# Reading a minibinder's interface with an iron-sulfur cluster assembly protein

The starting design is a 67-residue minibinder that lays its first strand alongside a strand of its target, an iron-sulfur cluster assembly accessory protein from Myxococcia. All structures and binding effects here come from computation, and none has been measured.

Target: MARPKDKEDKKYPVTLTKAASAQLKKALARERAPDGGVRILLIEAGNGYRYDMQIEKKSSEGDHVSTQGGVKVFVDRFAAQHLNGTQLDFIDAPNGTGFLFHRPEST

Starting design: GKIDYYAIYAIKLGDYSIDLEYTRTNGKAYYELTAYDEDGEEVEASEELEEKALAFAEYVISLYEEQ

Predicted complex (target, then binder):
Amino acid sequence: MARPKDKEDKKYPVTLTKAASAQLKKALARERAPDGGVRILLIEAGNGYRYDMQIEKKSSEGDHVSTQGGVKVFVDRFAAQHLNGTQLDFIDAPNGTGFLFHRPEST
Amino acid sequence: GKIDYYAIYAIKLGDYSIDLEYTRTNGKAYYELTAYDEDGEEVEASEELEEKALAFAEYVISLYEEQ
């Protein structure tokens, strides 16, 4: 059942920019992943967490699943709660390329 | 104090891939960097590679913050 009171709000734990989805489509094609998507995780690292991205064939139980810009996005349940609306962007600059996770500043 | 945290993953610089976590706290910047060769094995970044990765990270962060 749809959530009538919040129907117009889209809540993604990780939001992909257009640049990020375009680049991830290319990566999925290179890996020959027929039903694939990108899975976003938090991995324990010393005194905190680091982000990780993996191409996977399907979601795991409990994942938040969305399709953004034609890319399946699987966000681990723990990561989804912790990421709090994080944006994933892709930067292609003359001096290099890379993916950026950025958490919007809260008020 | 505000903490600005950025994670920049899979930075492609030549044949290397770099993951970088960047934190800015009260005007001080801290980072942790891991470099991988083209086979995906962790390697020690040269001073030059580290400087390029940081320059890329700082450039990307500056663009993001000025939007």

Binder Ala7, Tyr9 and Lys12 form backbone hydrogen bonds with target Phe101, Phe99 and Thr97, respectively. Nearby binder side chains cover target Arg50, Tyr51, Leu100 and His102. The binder's helix adds Phe56, Val60 and Tyr64, which rest on a target surface around Ile91 and Leu100.

Each trial makes replacements in the parent, the best design so far, which at first is the starting design.

## 1. Positions 5 and 55

How does the variant with tyrosine 5 to phenylalanine and alanine 55 to proline compare with the parent? It falls far behind in predicted binding.

No reliable pose emerges. Binder Tyr5 rests on target Tyr51, and phenylalanine preserves its ring. Ala55 has no steady target contact, but proline disrupts helices, making it the likelier culprit.

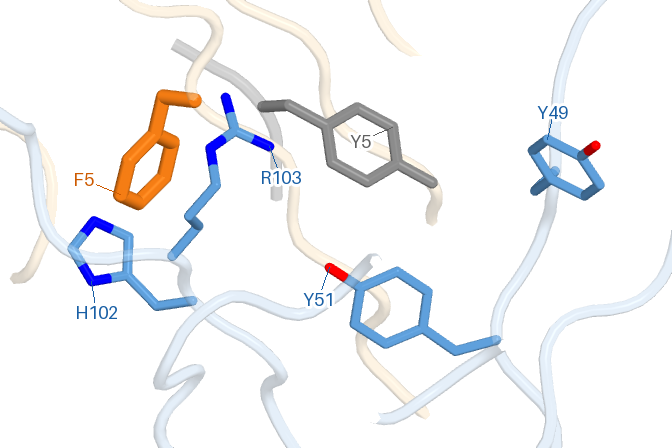
Tyrosine 5 to phenylalanine, overlaid on the parent's pose near target Tyr51, with the old side chain gray, the new orange and target residues blue. Here and below, any dashes link polar atoms that lie close in one sampled model; only those that persist from model to model count as bonds in the text.

## 2. Positions 6, 9 and 47

Are tyrosine 6 to phenylalanine, tyrosine 9 to valine and glutamate 47 to proline worth pursuing? Not for binding, which is predicted to stay about the same, so the parent remains.

Binder Phe6 keeps target Leu100 but loses His102. Val9 gives up a hydrogen bond to the backbone of target Tyr51 while adding packing against Met53, Phe99 and Phe101. Binder Glu21 leaves target Arg50, and position 47 stays off the interface. Gains and losses may cancel.

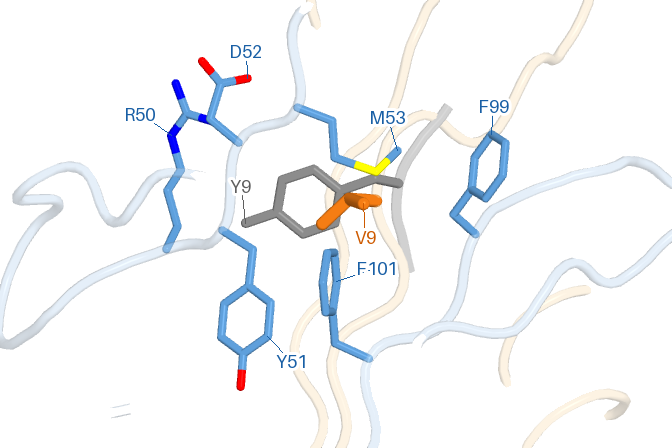
Tyrosine 9 to valine among target Tyr51, Met53, Phe99 and Phe101.

## 3. Positions 6 and 9

Do tyrosine 6 to arginine and tyrosine 9 to alanine weaken the interaction? Yes, the model expects weaker binding.

The binder has no dependable placement. Its two rings cover target Leu100, His102 and Tyr51 in the parent, and a charged chain and a methyl group may be poor substitutes.

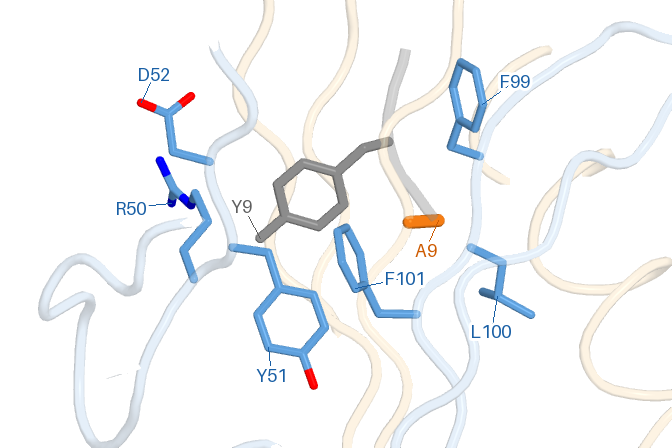
Tyrosine 9 to alanine near target Tyr51, Phe99 and Phe101.

## 4. Positions 59 and 60

Which way do tyrosine 59 to leucine and valine 60 to tyrosine shift affinity? Downward, by prediction.

In the parent, binder Tyr59 only grazes target Ala93, while Val60 fits against Ile91 and Leu100. A large ring at 60 may crowd that spot, though the pose is too uncertain to tell.

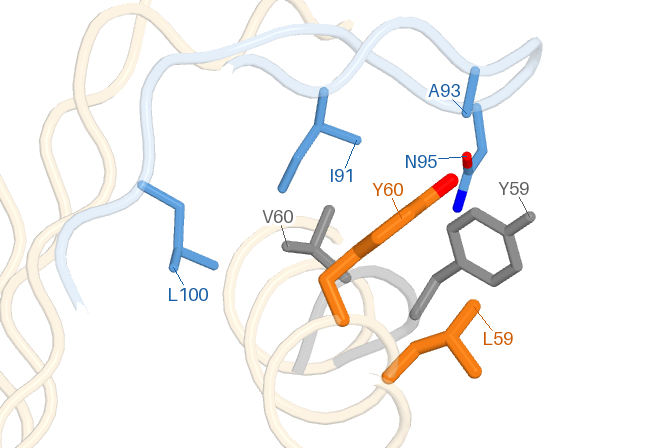
Valine 60 to tyrosine and tyrosine 59 to leucine near target Ile91, Ala93 and Leu100.

## 5. Positions 3, 12 and 56

Where do isoleucine 3 to valine, lysine 12 to arginine and phenylalanine 56 to asparagine leave the design? Behind the parent in computed binding.

The pose is unresolved. The first two replacements are conservative, at a marginal contact and a backbone contact. Binder Phe56, however, spreads across target Ile91 and the stretch from Asn95 to Gly98, which small, polar asparagine probably cannot cover.

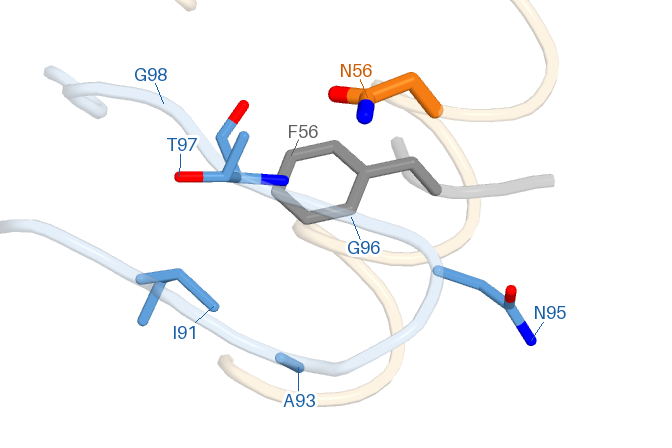
Phenylalanine 56 to asparagine beside target Ile91 and Asn95 through Gly98.

## 6. Positions 55 and 56

Is it worth taking alanine 55 to leucine and phenylalanine 56 to leucine? No, predicted binding is far worse.

No convincing complex forms in the model. Leucine at 56 is hydrophobic but lacks a flat face for the target's Gly96 and Gly98. Extra bulk at 55 could also disturb the binder's own packing.

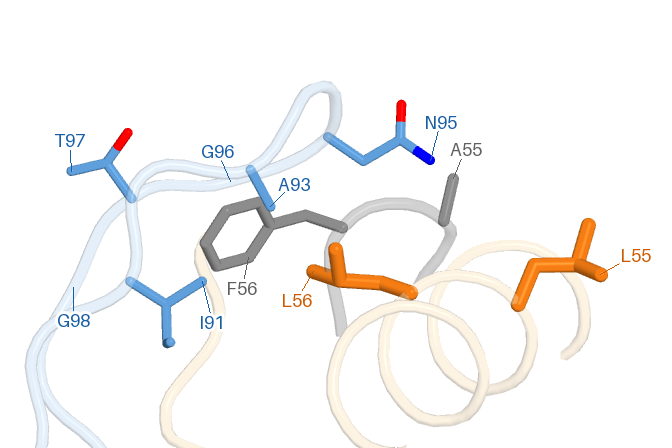
Phenylalanine 56 and alanine 55, each to leucine, near target Ile91, Gly96 and Gly98.

## 7. Positions 21 and 59

Do glutamate 21 to methionine and tyrosine 59 to leucine loosen the complex? No, predicted binding is essentially unaffected, and the parent stays.

Binder Met21 lies against target Arg50 as glutamate does, and Leu59 loses only a faint touch on Ala93. This tolerance for Leu59 points to Tyr60 as the problem in trial 4.

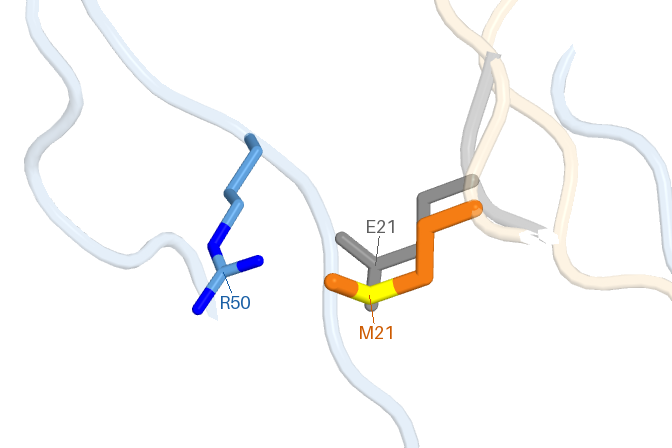
Glutamate 21 to methionine beside target Arg50, with the parent overlaid on the new pose.

## 8. Positions 2, 8 and 64

In which direction do lysine 2 to methionine, isoleucine 8 to threonine and tyrosine 64 to leucine move affinity? It is expected to drop.

Binder Lys2 hardly reaches the target, but Ile8 and Tyr64 both lean on target Leu100, with Tyr64 also meeting Asp89 and His102. Thinning that cover from both sides may matter, although there is no trustworthy pose to check.

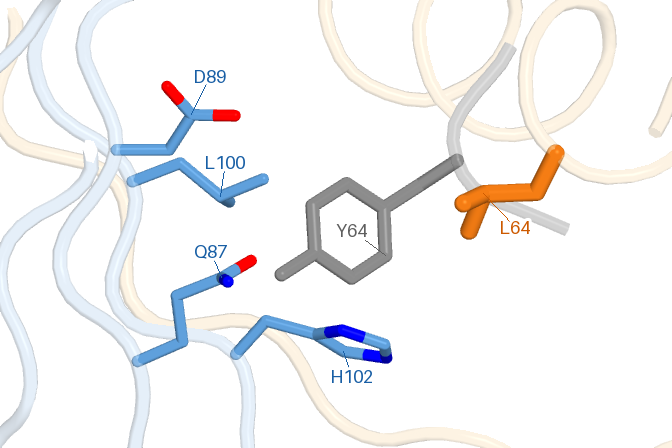
Tyrosine 64 to leucine near target Asp89, Leu100 and His102.

## 9. Positions 2 and 56

How does the variant with lysine 2 to glutamine and phenylalanine 56 to serine stack up? It trails the parent in predicted binding.

The placement is again uncertain. Since binder position 2 is peripheral, the likelier cause is that serine leaves target Ile91 and its neighboring turn uncovered.

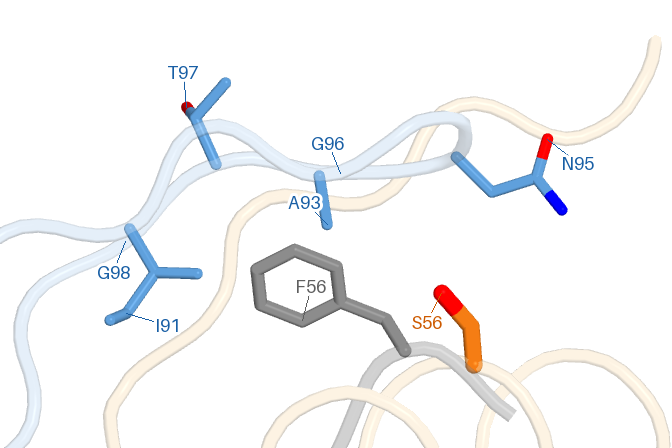
Phenylalanine 56 to serine beside target Ile91 and Asn95 through Gly98.

## 10. Positions 5 and 64

Are tyrosine 5 to glutamate and tyrosine 64 to arginine worth keeping? No, the variant is predicted to bind worse.

Both put charges where binder rings meet the target, at Tyr51 and around Leu100. Arginine could in principle pair with target Asp89, but no firm pose supports that.

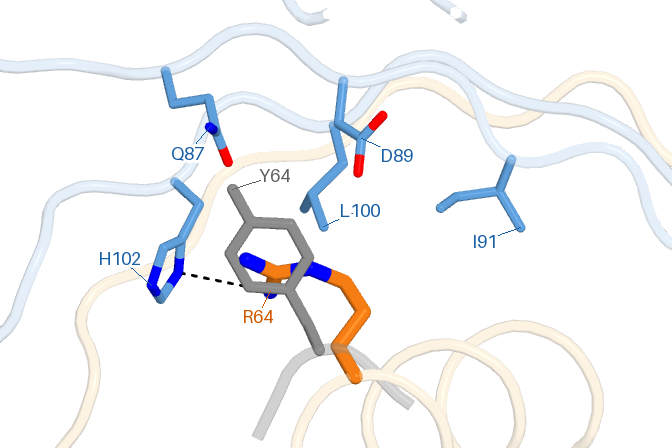
Tyrosine 64 to arginine near target Asp89, Leu100 and His102.

## 11. Positions 55 and 56

Do alanine 55 to serine and phenylalanine 56 to leucine weaken binding? Yes, severely, in the prediction.

As in trial 6, Leu56 comes with a heavy loss and no settled pose. Yet every variant at binder position 55 also fares very poorly, so the missing ring may not be the whole explanation.

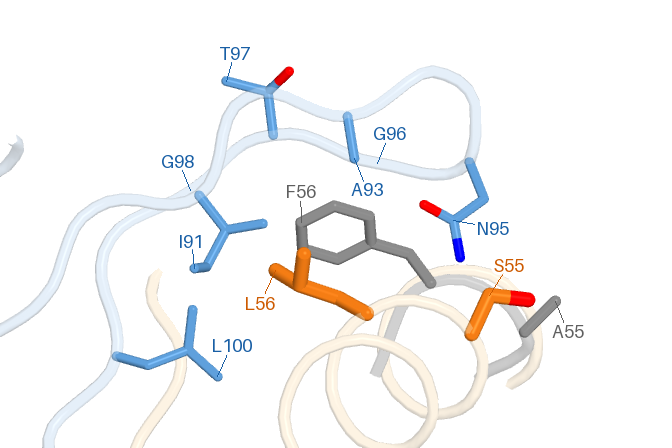
Phenylalanine 56 to leucine and alanine 55 to serine near target Ile91, Gly96 and Gly98.

## 12. Positions 8 and 9

Which way do isoleucine 8 to phenylalanine and tyrosine 9 to arginine push affinity? Sharply upward, by prediction, and this variant becomes the parent.

Binder Phe8 keeps the contact with target Leu100, offering a broader surface. Arg9 retains the hydrogen bonds to the backbones of target Tyr51 and Phe99, and trades packing on Tyr51 for Arg50 and Phe101. Binder Glu21 loses its contact with Arg50. Arginine's long chain and flat tip may pack well enough to offset the like charge of Arg50, but neither replacement can be credited alone.

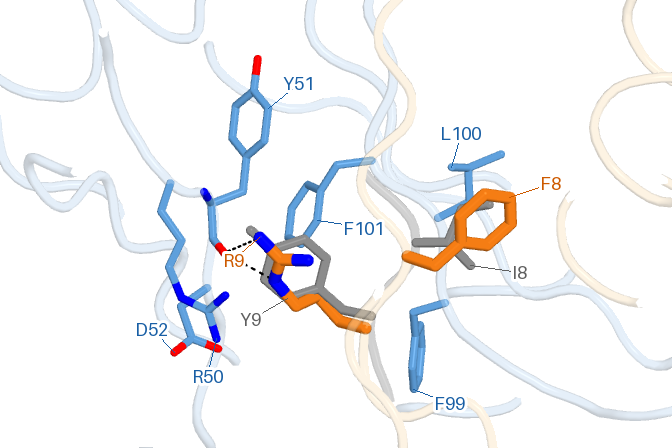
Tyrosine 9 to arginine and isoleucine 8 to phenylalanine near target Arg50, Leu100 and Phe101.

## 13. Positions 7, 10 and 36

How do alanine 7 to tryptophan, alanine 10 to serine and tyrosine 36 to aspartate fare against the parent? They land far behind in modelled binding.

Binder Trp7 keeps alanine's contacts with target Tyr51 and Phe101, and Ser10 changes little. However, binder Tyr5 loses Tyr51, Phe56 loses Gly98, and position 36 no longer brushes Arg50. Tryptophan may displace its neighbors, or aspartate may destabilize the binder's sheet.

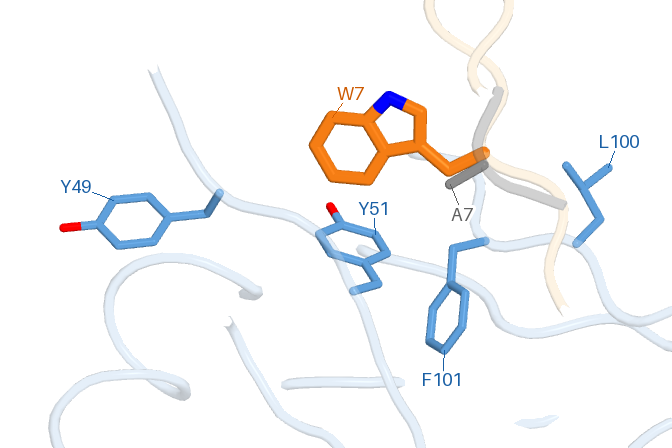
Alanine 7 to tryptophan near target Tyr51 and Phe101.

## 14. Positions 10, 26 and 64

Are alanine 10 to glutamine, asparagine 26 to glycine and tyrosine 64 to isoleucine worth pursuing? Yes, predicted binding improves, and all three pass into the new parent.

Binder Gln10 packs against target Phe99, which alanine only skims. Gly26 sits in a loop off the interface. Ile64 gives up tyrosine's hydrogen bond to target Asp89 and its packing on His102, and just grazes Leu100. The longer reach at 10 may outweigh those losses, though it is not tested alone.

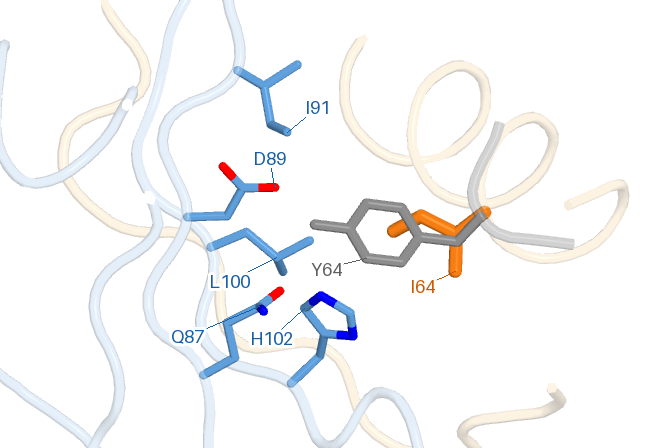
Tyrosine 64 to isoleucine near target Asp89, Leu100 and His102.

## 15. Positions 19 and 21

Do aspartate 19 to asparagine and glutamate 21 to glutamine weaken the interaction? Yes, it is predicted to weaken.

In this parent, both binder acids form salt bridges with target Arg50, and the neutral amides lose them. Relieving the repulsion between position 19 and target Asp52, and gaining a hydrogen bond from binder Tyr5 to target Tyr49, apparently cannot compensate. The charge at 21 seems dispensable in trial 7, but that parent has neither these bridges nor Arg9.

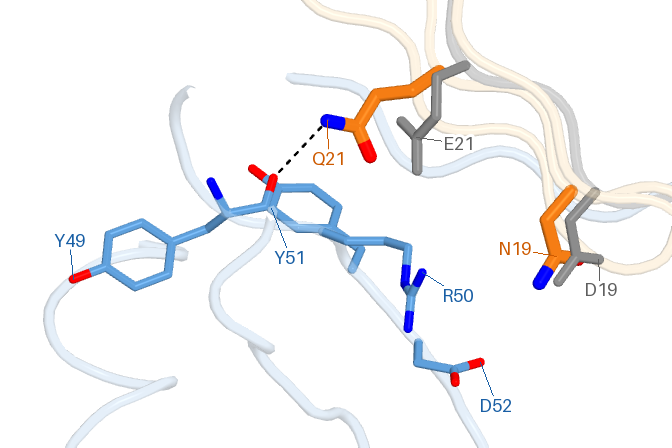
Glutamate 21 to glutamine and aspartate 19 to asparagine near target Arg50 and Asp52.

## 16. Positions 11 and 60

Where do isoleucine 11 to tyrosine and valine 60 to arginine send affinity? Steeply downward, according to the model.

Binder Tyr11 gains a hydrogen bond to the backbone of target Asn95 and lies against Gly96 and Thr97, while Arg60 still meets Ile91. But binder Phe56 loses Thr97, and Tyr59 loses its packing on Ala93. The larger side chains may unseat the helix, and a charge suits Ile91 poorly.

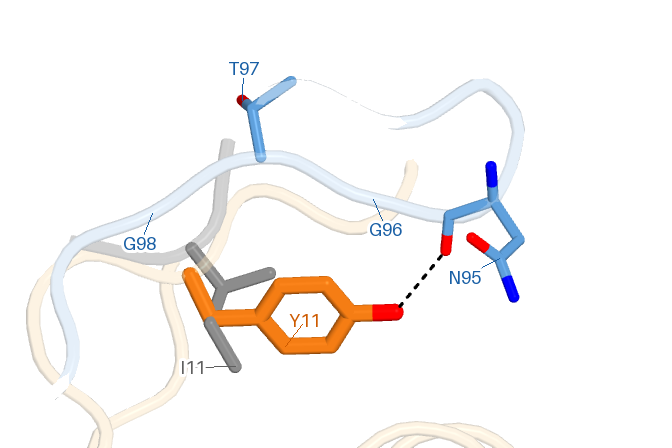
Isoleucine 11 to tyrosine beside target Asn95, Gly96 and Thr97.

## 17. Positions 7, 10 and 43

How does the variant with alanine 7 to isoleucine, glutamine 10 to glycine and valine 43 to isoleucine measure up? Its predicted binding is below the parent's.

Binder Ile7 reaches target Tyr51, but Tyr5 loses that contact, as it does with Trp7, suggesting competition for space. Gly10 gives up the packing on target Phe99, and position 43 remains off the interface.

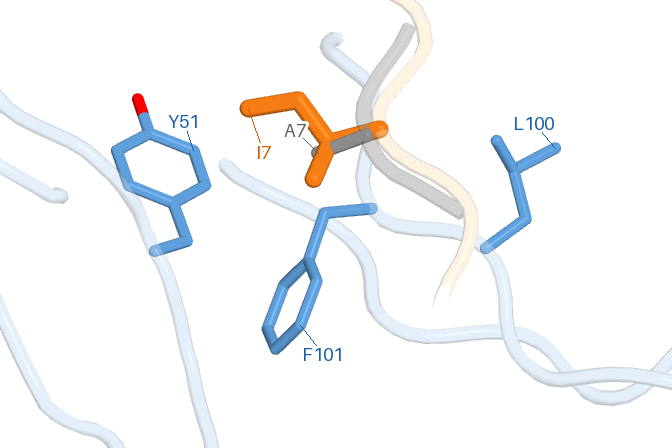
Alanine 7 to isoleucine near target Tyr51 and Phe101.

## 18. Positions 9, 21 and 56

Is there a case for arginine 9 to histidine, glutamate 21 to lysine and phenylalanine 56 to tyrosine? No, binding is expected to be worse.

Binder His9 keeps the hydrogen bonds of Arg9, and Tyr56 adds new ones to the backbones of target Ile91 and Gly98. Lys21, however, loses the salt bridge with target Arg50. That charge reversal is a plausible cause, though burying a hydroxyl at 56 may also carry a cost.

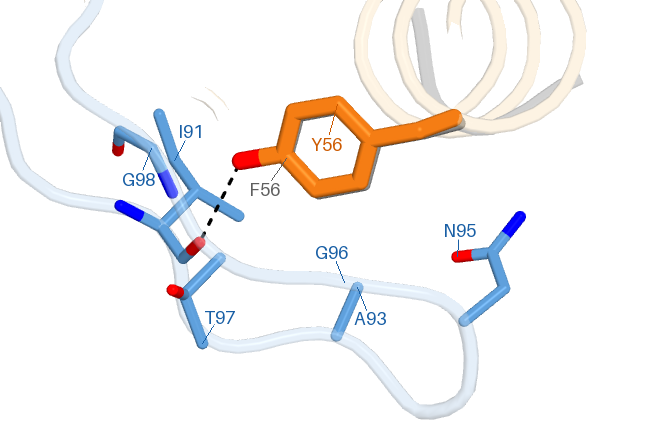
Phenylalanine 56 to tyrosine near target Ile91, Ala93 and Gly98.

## 19. Positions 5, 6 and 9

Do tyrosine 5 to isoleucine, tyrosine 6 to isoleucine and arginine 9 to leucine weaken the interaction? Yes, the predicted loss is large.

The binder's strand slips by a residue. Ile5 takes over target Leu100 and His102, and Ile6 takes the backbone bond to Phe101 from Ala7. Phe8 leaves target Leu100, and Leu9 meets only Gly98, without arginine's hydrogen bonds. The original side chains probably help hold the strand in register.

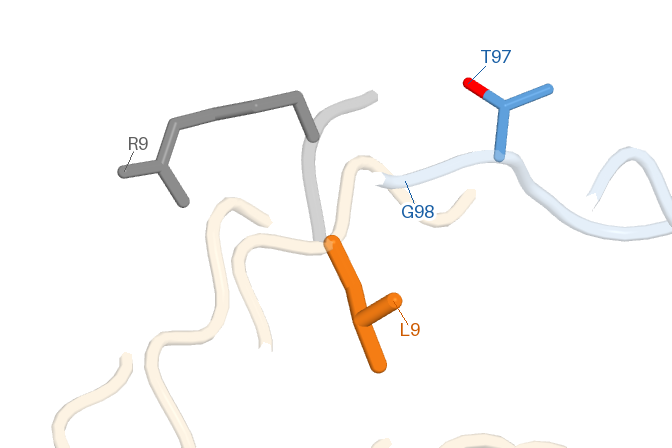
Arginine 9 to leucine near target Thr97 and Gly98, with the parent overlaid on the new pose.

## What this target wants

The best design comes from trial 14. It carries Phe8, Arg9, Gln10, Gly26 and Ile64, has a confidently modelled interface, and is predicted to bind far better than the start.

Final design: GKIDYYAFRQIKLGDYSIDLEYTRTGGKAYYELTAYDEDGEEVEASEELEEKALAFAEYVISLIEEQ

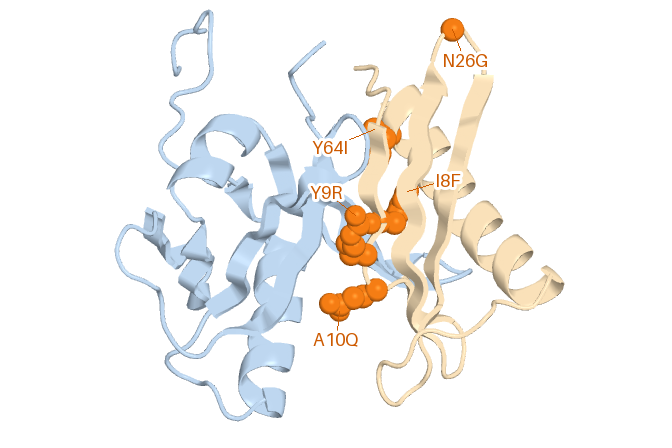
The final complex, with the target pale blue, the binder pale orange and the side chains that differ from the start as orange spheres.

Because replacements come in groups, preferences at single positions are inferences. The predictions favor a binder strand paired with target Phe99 and Phe101, with rings at 5, 6 and 8 covering target Tyr51, Leu100 and His102. They favor a small residue at 7, arginine at 9 to reach the backbone of target Tyr51, and glutamine at 10 against Phe99. With Arg9 present, acids at 19 and 21 suit target Arg50.

On the helix, the predictions favor alanine at 55, phenylalanine at 56 across the target's glycine-containing turn, and compact, hydrophobic valine at 60 against Ile91. Position 64 can do without a ring. They argue against bulk at 7 or 60, a smaller side chain at 56, removing the acids that face Arg50, and replacements that let the strand slip.